# Side-chain swaps in a nanobody against corrinoid protein DSY3155

The target was the B12-binding domain of corrinoid protein DSY3155 from Desulfitobacterium hafniense.

Target sequence: KGKIVLGTVEGDIHDIGKNITGAMFTAAGYKVIDLGTDIKAEGFVAKAQEVGADIIGASALLTTTMIKQKELIEYLKEKNLRDSYKVLVGGGPTSQVWADEIGADGWAETADDAVELANKILGK

Starting nanobody, numbered sequentially rather than by an antibody scheme: DVQLVESGGGLVQAGGSLRLSCAASGFTVYDYLMYWGRQAPGKGREWVSGIEGNSDPKAYASSVKGRFTISRDNAKNTLYLQMNNLKPEDTALYYCARVSLEPEDGLRVLVIHWGQGTQVTVSS

Modelled complex:
């Protein structure tokens, strides 16, 4: 159904929300490659390239780490890879306004919303 | 063999309470992310509540927060869901699940094992 690389951004070690979201993606038929927590933008992109991911999912649970989601998108642009991956963002302090501001492809409030969003974005 | 067996479902009037149990065998519940999900007739699977492995962070879907409590008893290798103030919209097949990370060609691939579920029916 598609491949998702999923992790929590640099400086952030919270992962229960990410792991639940990963479980919901898996239940929906996606192959989820888990990066764990505290992942730099370079790490998200390197793994996404390695596996041929369709979606990069980046979680942030602190207002101080949300900026790392923006850095991920800027990194993709810098490497001329922004159009190669759909970027979904989530986590407690994030919002649709934030996702739009940083240029993400979508924002998921809940794990179930994340599945619906991924299906929509990939035309599934 | 990994096995999850749910029990404790039944018919209850709105406002009532039930406690679900998920007896696990073939693995140690404490070592894994465990969650409860539910599926109403004609609907997709919905995530309800989760508890992290090797620690105690818990998460709840907004629709059940404040009414449901997830817990585990490591001595009995059992996961629980205490459901209070039940509503007709809580009617569903409730299942427990184990989330694991399995190696596949050097990748960390997310895998889920589910139980068969226990029916909860809330009458108005």
């Amino acid at each position: 159904k598609g491949k998702i690389v999923l992790g929590t951004v640099e400086g952030d070690i919270h992962d229960i929300g990410k792991n639940i979201t990963g479980a919901m993606f898996t239940a929906a038929g996606y192959k989820v490659i888990d990066l764990g927590t505290d992942i730099k933008a370079e790490g998200f992109v390197a793994k996404a390239q390695e596996v041929g991911a369709d979606i990069i999912g980046a979680s942030a649970l602190l207002t101080t780490t949300m900026i790392k989601q923006k850095e991920l998108i800027e990194y993709l642009k810098e490497k001329n890879l922004r159009d190669s991956y759909k970027v979904l963002v989530g986590g407690g302090p994030t919002s649709q306004v934030w996702a739009d501001e940083i240029g993400a492809d979508g924002w998921a409030e809940t794990a179930d919303d994340a599945v619906e969003l991924a299906n929509k974005i990939l035309g599934k | 063999d990994v096995q999850l067996v749910e029990s404790g479902g039944g018919l209850v009037q709105a406002g009532g309470s039930l406690r679900l149990s998920c007896a696990a065998s073939g693995f140690t519940v404490y070592d894994y992310l465990m969650y409860w999900g539910r599926q109403a007739p004609g609907k997709g699977r919905e995530w309800v509540s989760g508890i992290e492995g090797n620690s105690d962070p818990k998460a709840y879907a907004s629709s059940v927060k404040g009414r449901f409590t997830i817990s585990r008893d490591n001595a009995k290798n059992t996961l629980y869901l205490q459901m209070n103030n039940l509503k007709p919209e809580d009617t569903a097949l409730y299942y427990c699940a184990r989330v694991s990370l399995e190696p596949e060609d050097g990748l960390r691939v997310l895998v889920i094992h589910w139980g068969q579920g226990t029916q909860v029916t809330v009458s108005s």

All structures and effects on binding described here were computed by structure prediction, and none was measured in a laboratory.

## Trial 1: E52F

Compared with the starting design, which served as the first reference, E52F in CDR2 was expected to hurt binding severely. The glutamate had touched target I16 and hydrogen-bonded to N19, although it lay near the like-charged D15. Phenylalanine offered only nonpolar contact with I16 and I20, suggesting that a bulky, greasy ring suited this partly polar patch poorly.

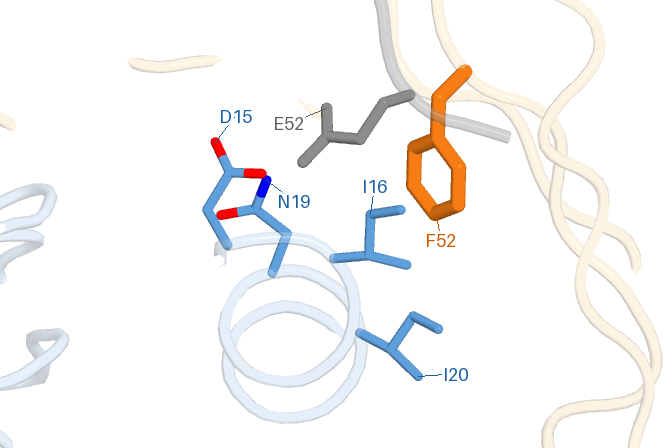
E52F beside target D15, I16, N19 and I20, with the old side chain gray, the new one orange and target residues blue. The close-ups each come from a single predicted structure, whose polar contacts are dashed; a bond that most other predictions lack is treated as absent in the text.

## Trial 2: L107D

The CDR3 swap L107D was expected to hurt slightly and was set aside. Leucine had rested against target I33 and V51. Aspartate kept the I33 contact and formed a salt bridge with K47, but left V51 and sat near the acidic E50. Binder I112 and W114 also lost touch with target A27, so the losses may have just outweighed the gains.

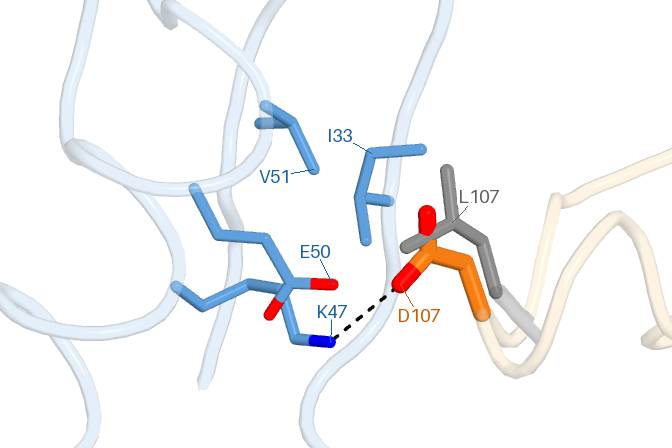
L107D with target I33, K47, E50 and V51.

## Trial 3: E104Y

E104Y, also in CDR3, was expected to hurt greatly. The glutamate had formed a salt bridge with target K31, which an uncharged tyrosine could not replace. That loss was a plausible cause, but the variant could not be placed reliably on the target, leaving its contacts unknown.

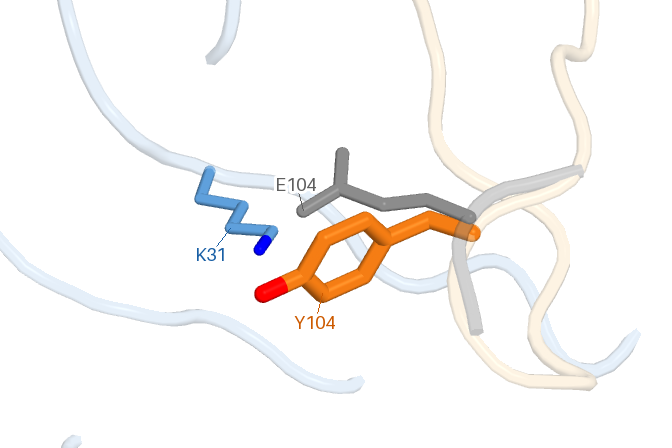
E104Y with target K31.

## Trial 4: E52V

The prediction for E52V was that it would hurt. Valine retained contact with target I16 but could not hydrogen-bond to N19, and binder Y35 drew away from target M24. As with phenylalanine, removing the like charge near D15 was apparently not enough when the replacement offered no polar interaction.

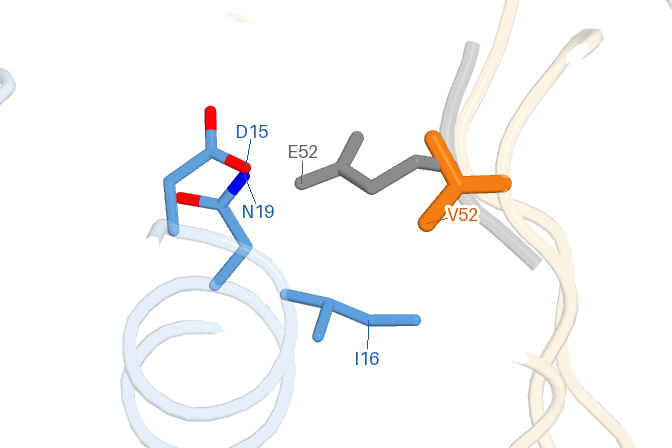
E52V beside target D15, I16 and N19.

## Trial 5: L110F

L110F was expected to make little difference, and leucine stayed. This CDR3 residue had lain against target G22, T26 and V32 while pairing with the backbone of V32. Phenylalanine preserved the backbone hydrogen bond, gave up T26 and reached L6, N19 and D34. The site seemed to accommodate a ring without rewarding it.

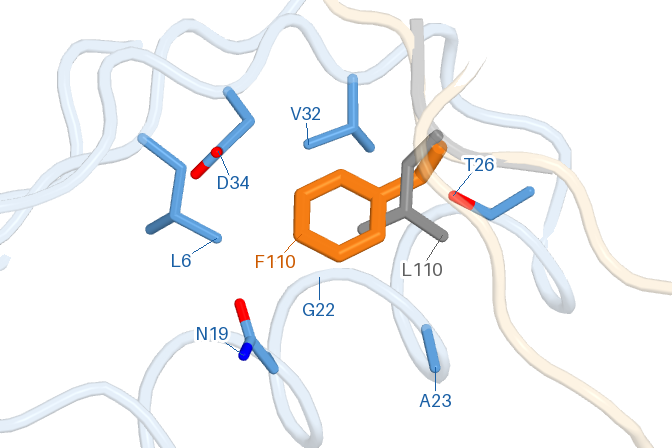
L110F among target L6, N19, G22, T26, V32 and D34.

## Trial 6: V109W

The neighboring swap V109W was expected to hurt badly. Valine had leaned on target K31, whereas tryptophan lay against I33. New hydrogen bonds appeared along CDR3, but the salt bridges from binder E104 to target K31 and binder R108 to target D34 disappeared. The large indole probably shifted the loop at their expense.

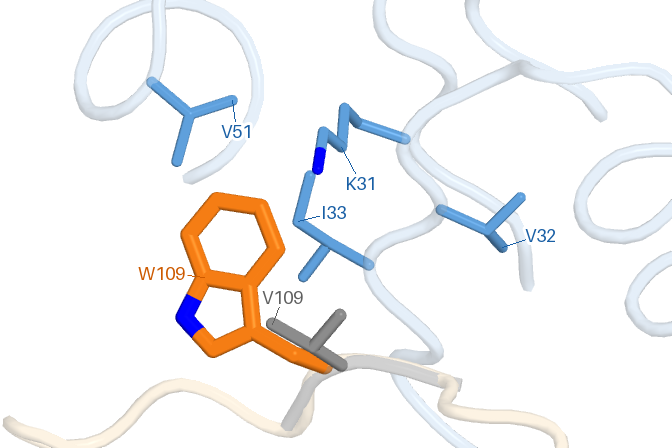
V109W with target K31, V32, I33 and V51.

## Trial 7: E52K + E104I + R108K

Together, E52K + E104I + R108K were expected to hurt severely. Binder K52 gained a salt bridge with target D15, but I104 made no lasting contact in place of the K31 bridge, and K108 held target D34 only through the backbone. The lost CDR3 charge pairs were likely contributors, although the trial did not separate the swaps.

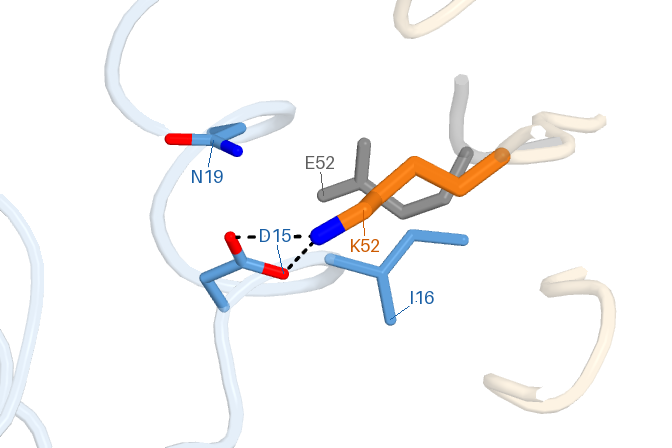
E52K with target D15, I16 and N19.

## Trial 8: V99K + L107W + R108L

The combination V99K + L107W + R108L was expected to hurt greatly. In the reference, these CDR3 positions had respectively grazed target A23, covered I33 and V51, and paired with D34. Leucine could not sustain that salt bridge, but without a dependable model of the complex, no single swap could be blamed.

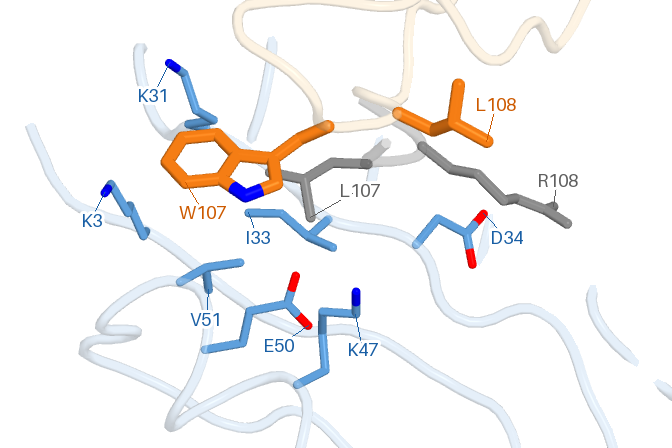
L107W + R108L with target K31, I33, D34, K47, E50 and V51.

## Trial 9: I112L

I112L was expected to help slightly, and this variant replaced the starting design as the reference. Both side chains sat against A23, T26 and A27 on a target helix, while binder R108 now also pressed against target D34. Leucine's different branching may have eased the fit, but the nearly unchanged contacts explained little.

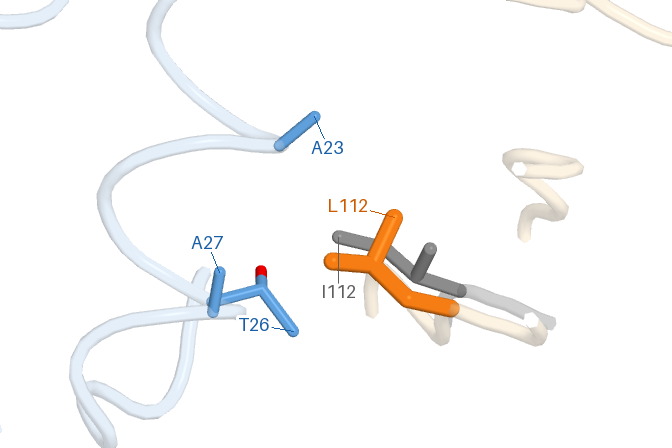
I112L against target A23, T26 and A27.

## Trial 10: I51W

In CDR2, I51W was expected to hurt and was dropped. Isoleucine had only brushed target I16, and tryptophan found no consistent partner. Binder L33 lost contact with I16, and the W47 backbone lost a hydrogen bond to target D112, suggesting an indirect disturbance from the added bulk.

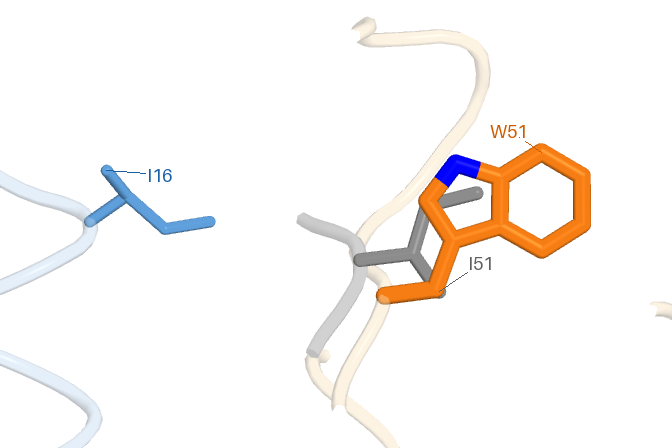
I51W with target I16.

## Trial 11: G53A + P57E + L107D

As a set, G53A + P57E + L107D were expected to help, and all were carried into the reference. Binder A53 made no stable target contact, while E57 met target I16 more fully than proline had. D107 again gave up target V51 and formed a salt bridge with K47. Since L107D alone had been slightly unfavorable, the gain presumably depended on its companions or the changed background.

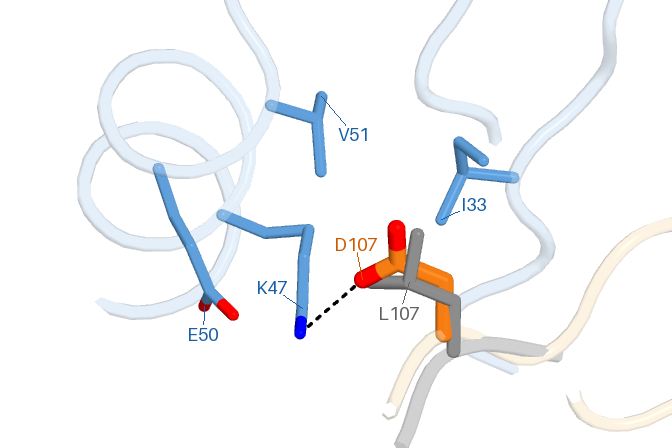
L107D beside target I33, K47, E50 and V51.

## Trial 12: K58A

K58A was expected neither to help nor to hurt appreciably, so lysine remained. Both residues merely skimmed target I16, consistent with a peripheral position. The salt bridge between binder R108 and target D34 vanished in this model without evident cost, a caution against treating it as indispensable.

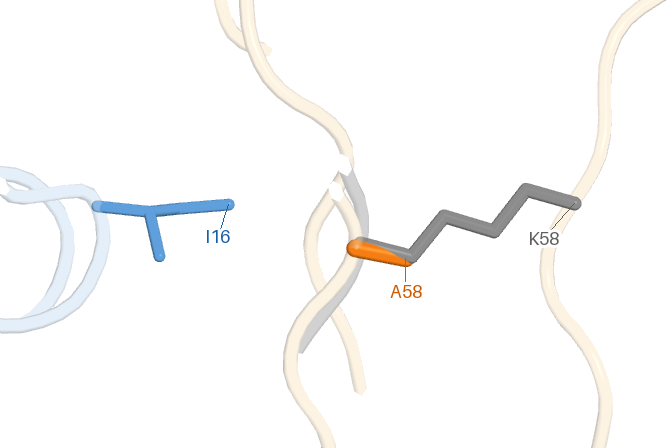
K58A with target I16.

## Trial 13: E52K

On its own, E52K was expected to help slightly, and it entered the reference. Lysine gave up the glutamate's contact with target I16 and hydrogen bond to N19 in exchange for a salt bridge with D15. Unlike phenylalanine and valine, it replaced one polar interaction with another, which could explain the difference. This also suggested that the penalty in trial 7 arose from the CDR3 swaps, though the backgrounds differed.

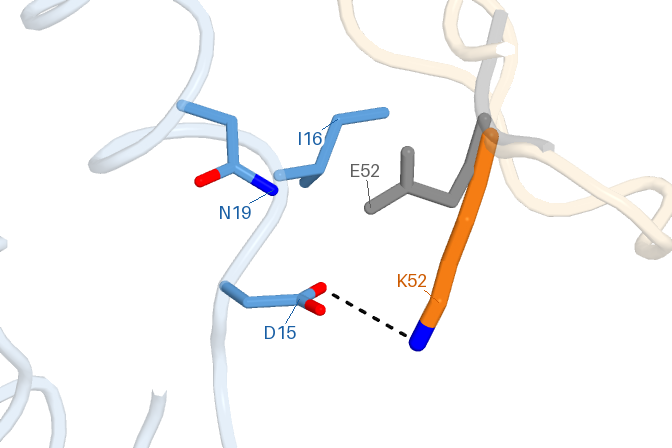
E52K near target D15, I16 and N19.

## Trial 14: G50Y

The CDR2 swap G50Y was expected to hurt severely. Tyrosine lay against target I16 and I20, which glycine had scarcely reached. However, binder L33 and A59 both lost I16, and the W47 backbone lost its bond to target D112. The ring probably crowded a surface that its neighbors already covered.

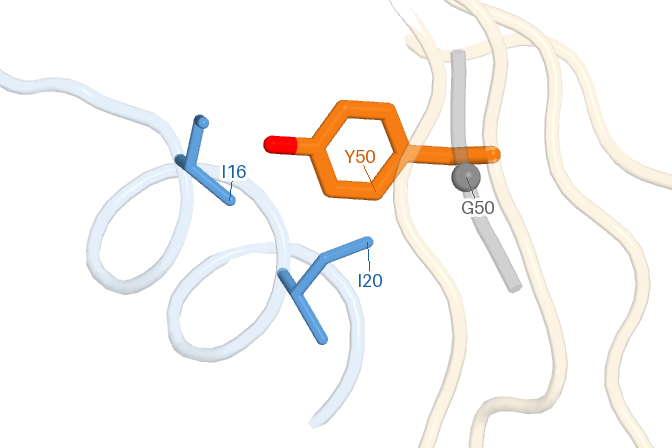
G50Y against target I16 and I20.

## Trial 15: I51Y + V99M + R108F

Combining I51Y + V99M + R108F was expected to hurt. Binder Y51 remained marginal to target I16, and M99 reached N19. F108 kept the backbone hydrogen bond to target D34 but lost arginine's packing and salt bridge there. A neutral ring was plausibly a poorer partner for aspartate, although its effect was not isolated.

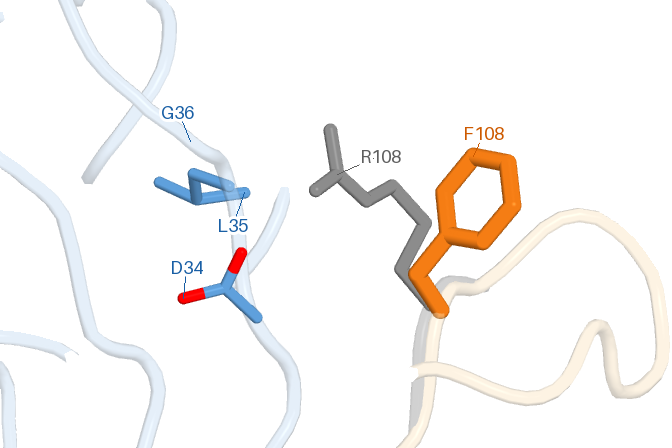
R108F with target D34, L35 and G36.

## Trial 16: L110F

Repeated on the updated reference, L110F was expected to leave binding about the same and was not adopted. The backbone bond to target V32 persisted, while the ring added L6, N19 and D34 and lost A23. Once more, a wider footprint brought no predicted advantage.

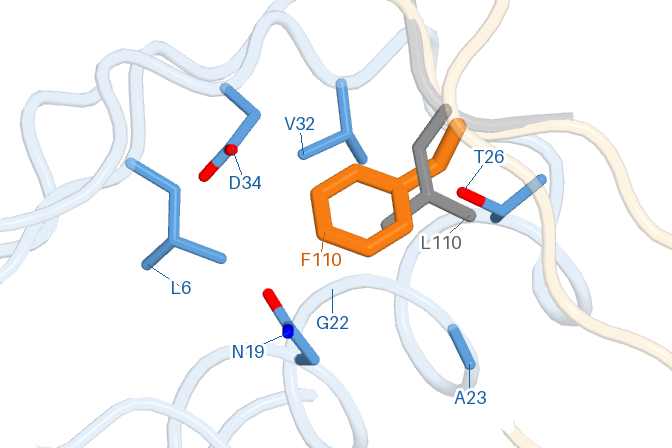
L110F among target L6, N19, G22, A23, T26, V32 and D34.

## Trial 17: L101R

L101R in CDR3 was expected to hurt. Leucine had simply rested on target D34. Arginine added a salt bridge there and a hydrogen bond to N19, but brought its positive charge near target K18, while binder R108 no longer packed against D34. Repulsion and competition between the arginines may have outweighed the new bonds.

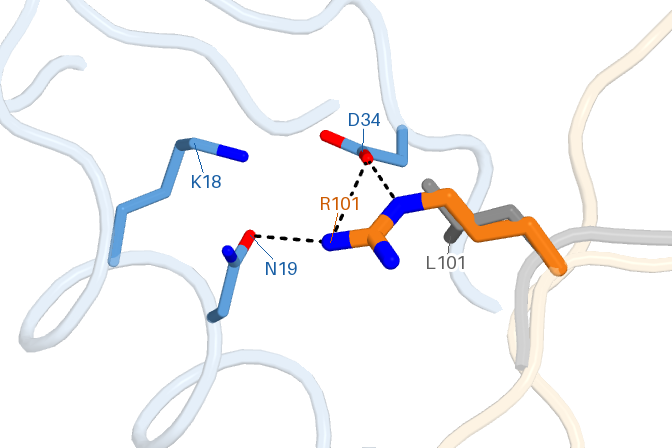
L101R with target K18, N19 and D34.

## Trial 18: L33T + E57W + L101N

The swaps L33T + E57W + L101N, one in each CDR, were expected to hurt greatly. Binder L33 had contacted target I16 and N19, E57 had grazed I16, and L101 had touched D34. Replacing both leucines with polar residues may have removed useful packing, but the predicted complex was too uncertain to confirm this.

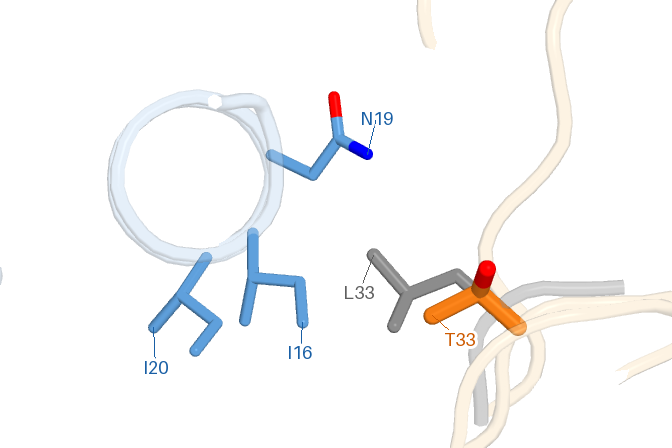
L33T with target I16, N19 and I20.

## Trial 19: K58L + D107I + R108N

K58L + D107I + R108N were jointly expected to hurt, leaving the reference unchanged. Binder L58 stayed peripheral. I107 lay against target I33, K47 and V51 without the K47 salt bridge, and N108 retained only the backbone bond to target D34. Losing both charge pairs was a reasonable explanation, though their shares were unresolved.

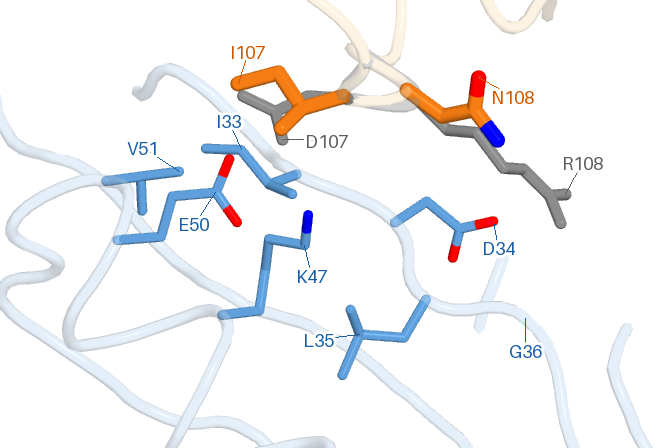
D107I + R108N with target I33, D34, K47, E50 and V51.

## The final design and the target's preferences

The best design overall was the reference set in trial 13. It carried E52K + G53A + P57E + L107D + I112L, which together were expected to help binding greatly relative to the start.

Final sequence: DVQLVESGGGLVQAGGSLRLSCAASGFTVYDYLMYWGRQAPGKGREWVSGIKANSDEKAYASSVKGRFTISRDNAKNTLYLQMNNLKPEDTALYYCARVSLEPEDGDRVLVLHWGQGTQVTVSS

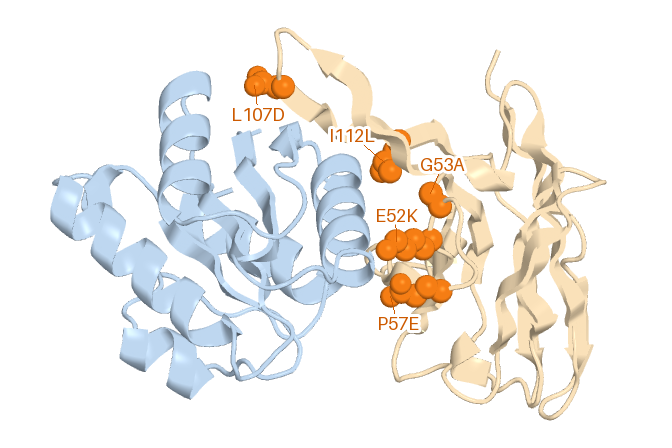
The final complex, with the target pale blue, the binder pale orange and side chains that differ from the start as orange spheres.

The predictions favored a CDR3 that paired with the target's K31–D34 strand through the backbones of binder residues 108 and 110. Complementary charges surrounded this pairing, with binder E104, D107 and R108 facing target K31, K47 and D34, respectively. The evidence for these was uneven: D107 was favorable only in combination, and R108 was never changed alone. In CDR2, position 52 did best with lysine facing target D15.

Moderately sized hydrophobic side chains supplied much of the remaining modelled interface. Binder 110 accepted leucine or phenylalanine between the target's helix and strand, and 112 slightly preferred leucine over isoleucine against A23, T26 and A27. Binder L33, A59 and framework W47 covered the helical surface around target I16, I20 and M24.

The predictions disfavored large aromatics at binder positions 50, 51 and 109, nonpolar residues at 52, arginine at 101, and removal of the negative charge at 104. Added contacts were generally a poor trade when they displaced those already made by neighboring residues.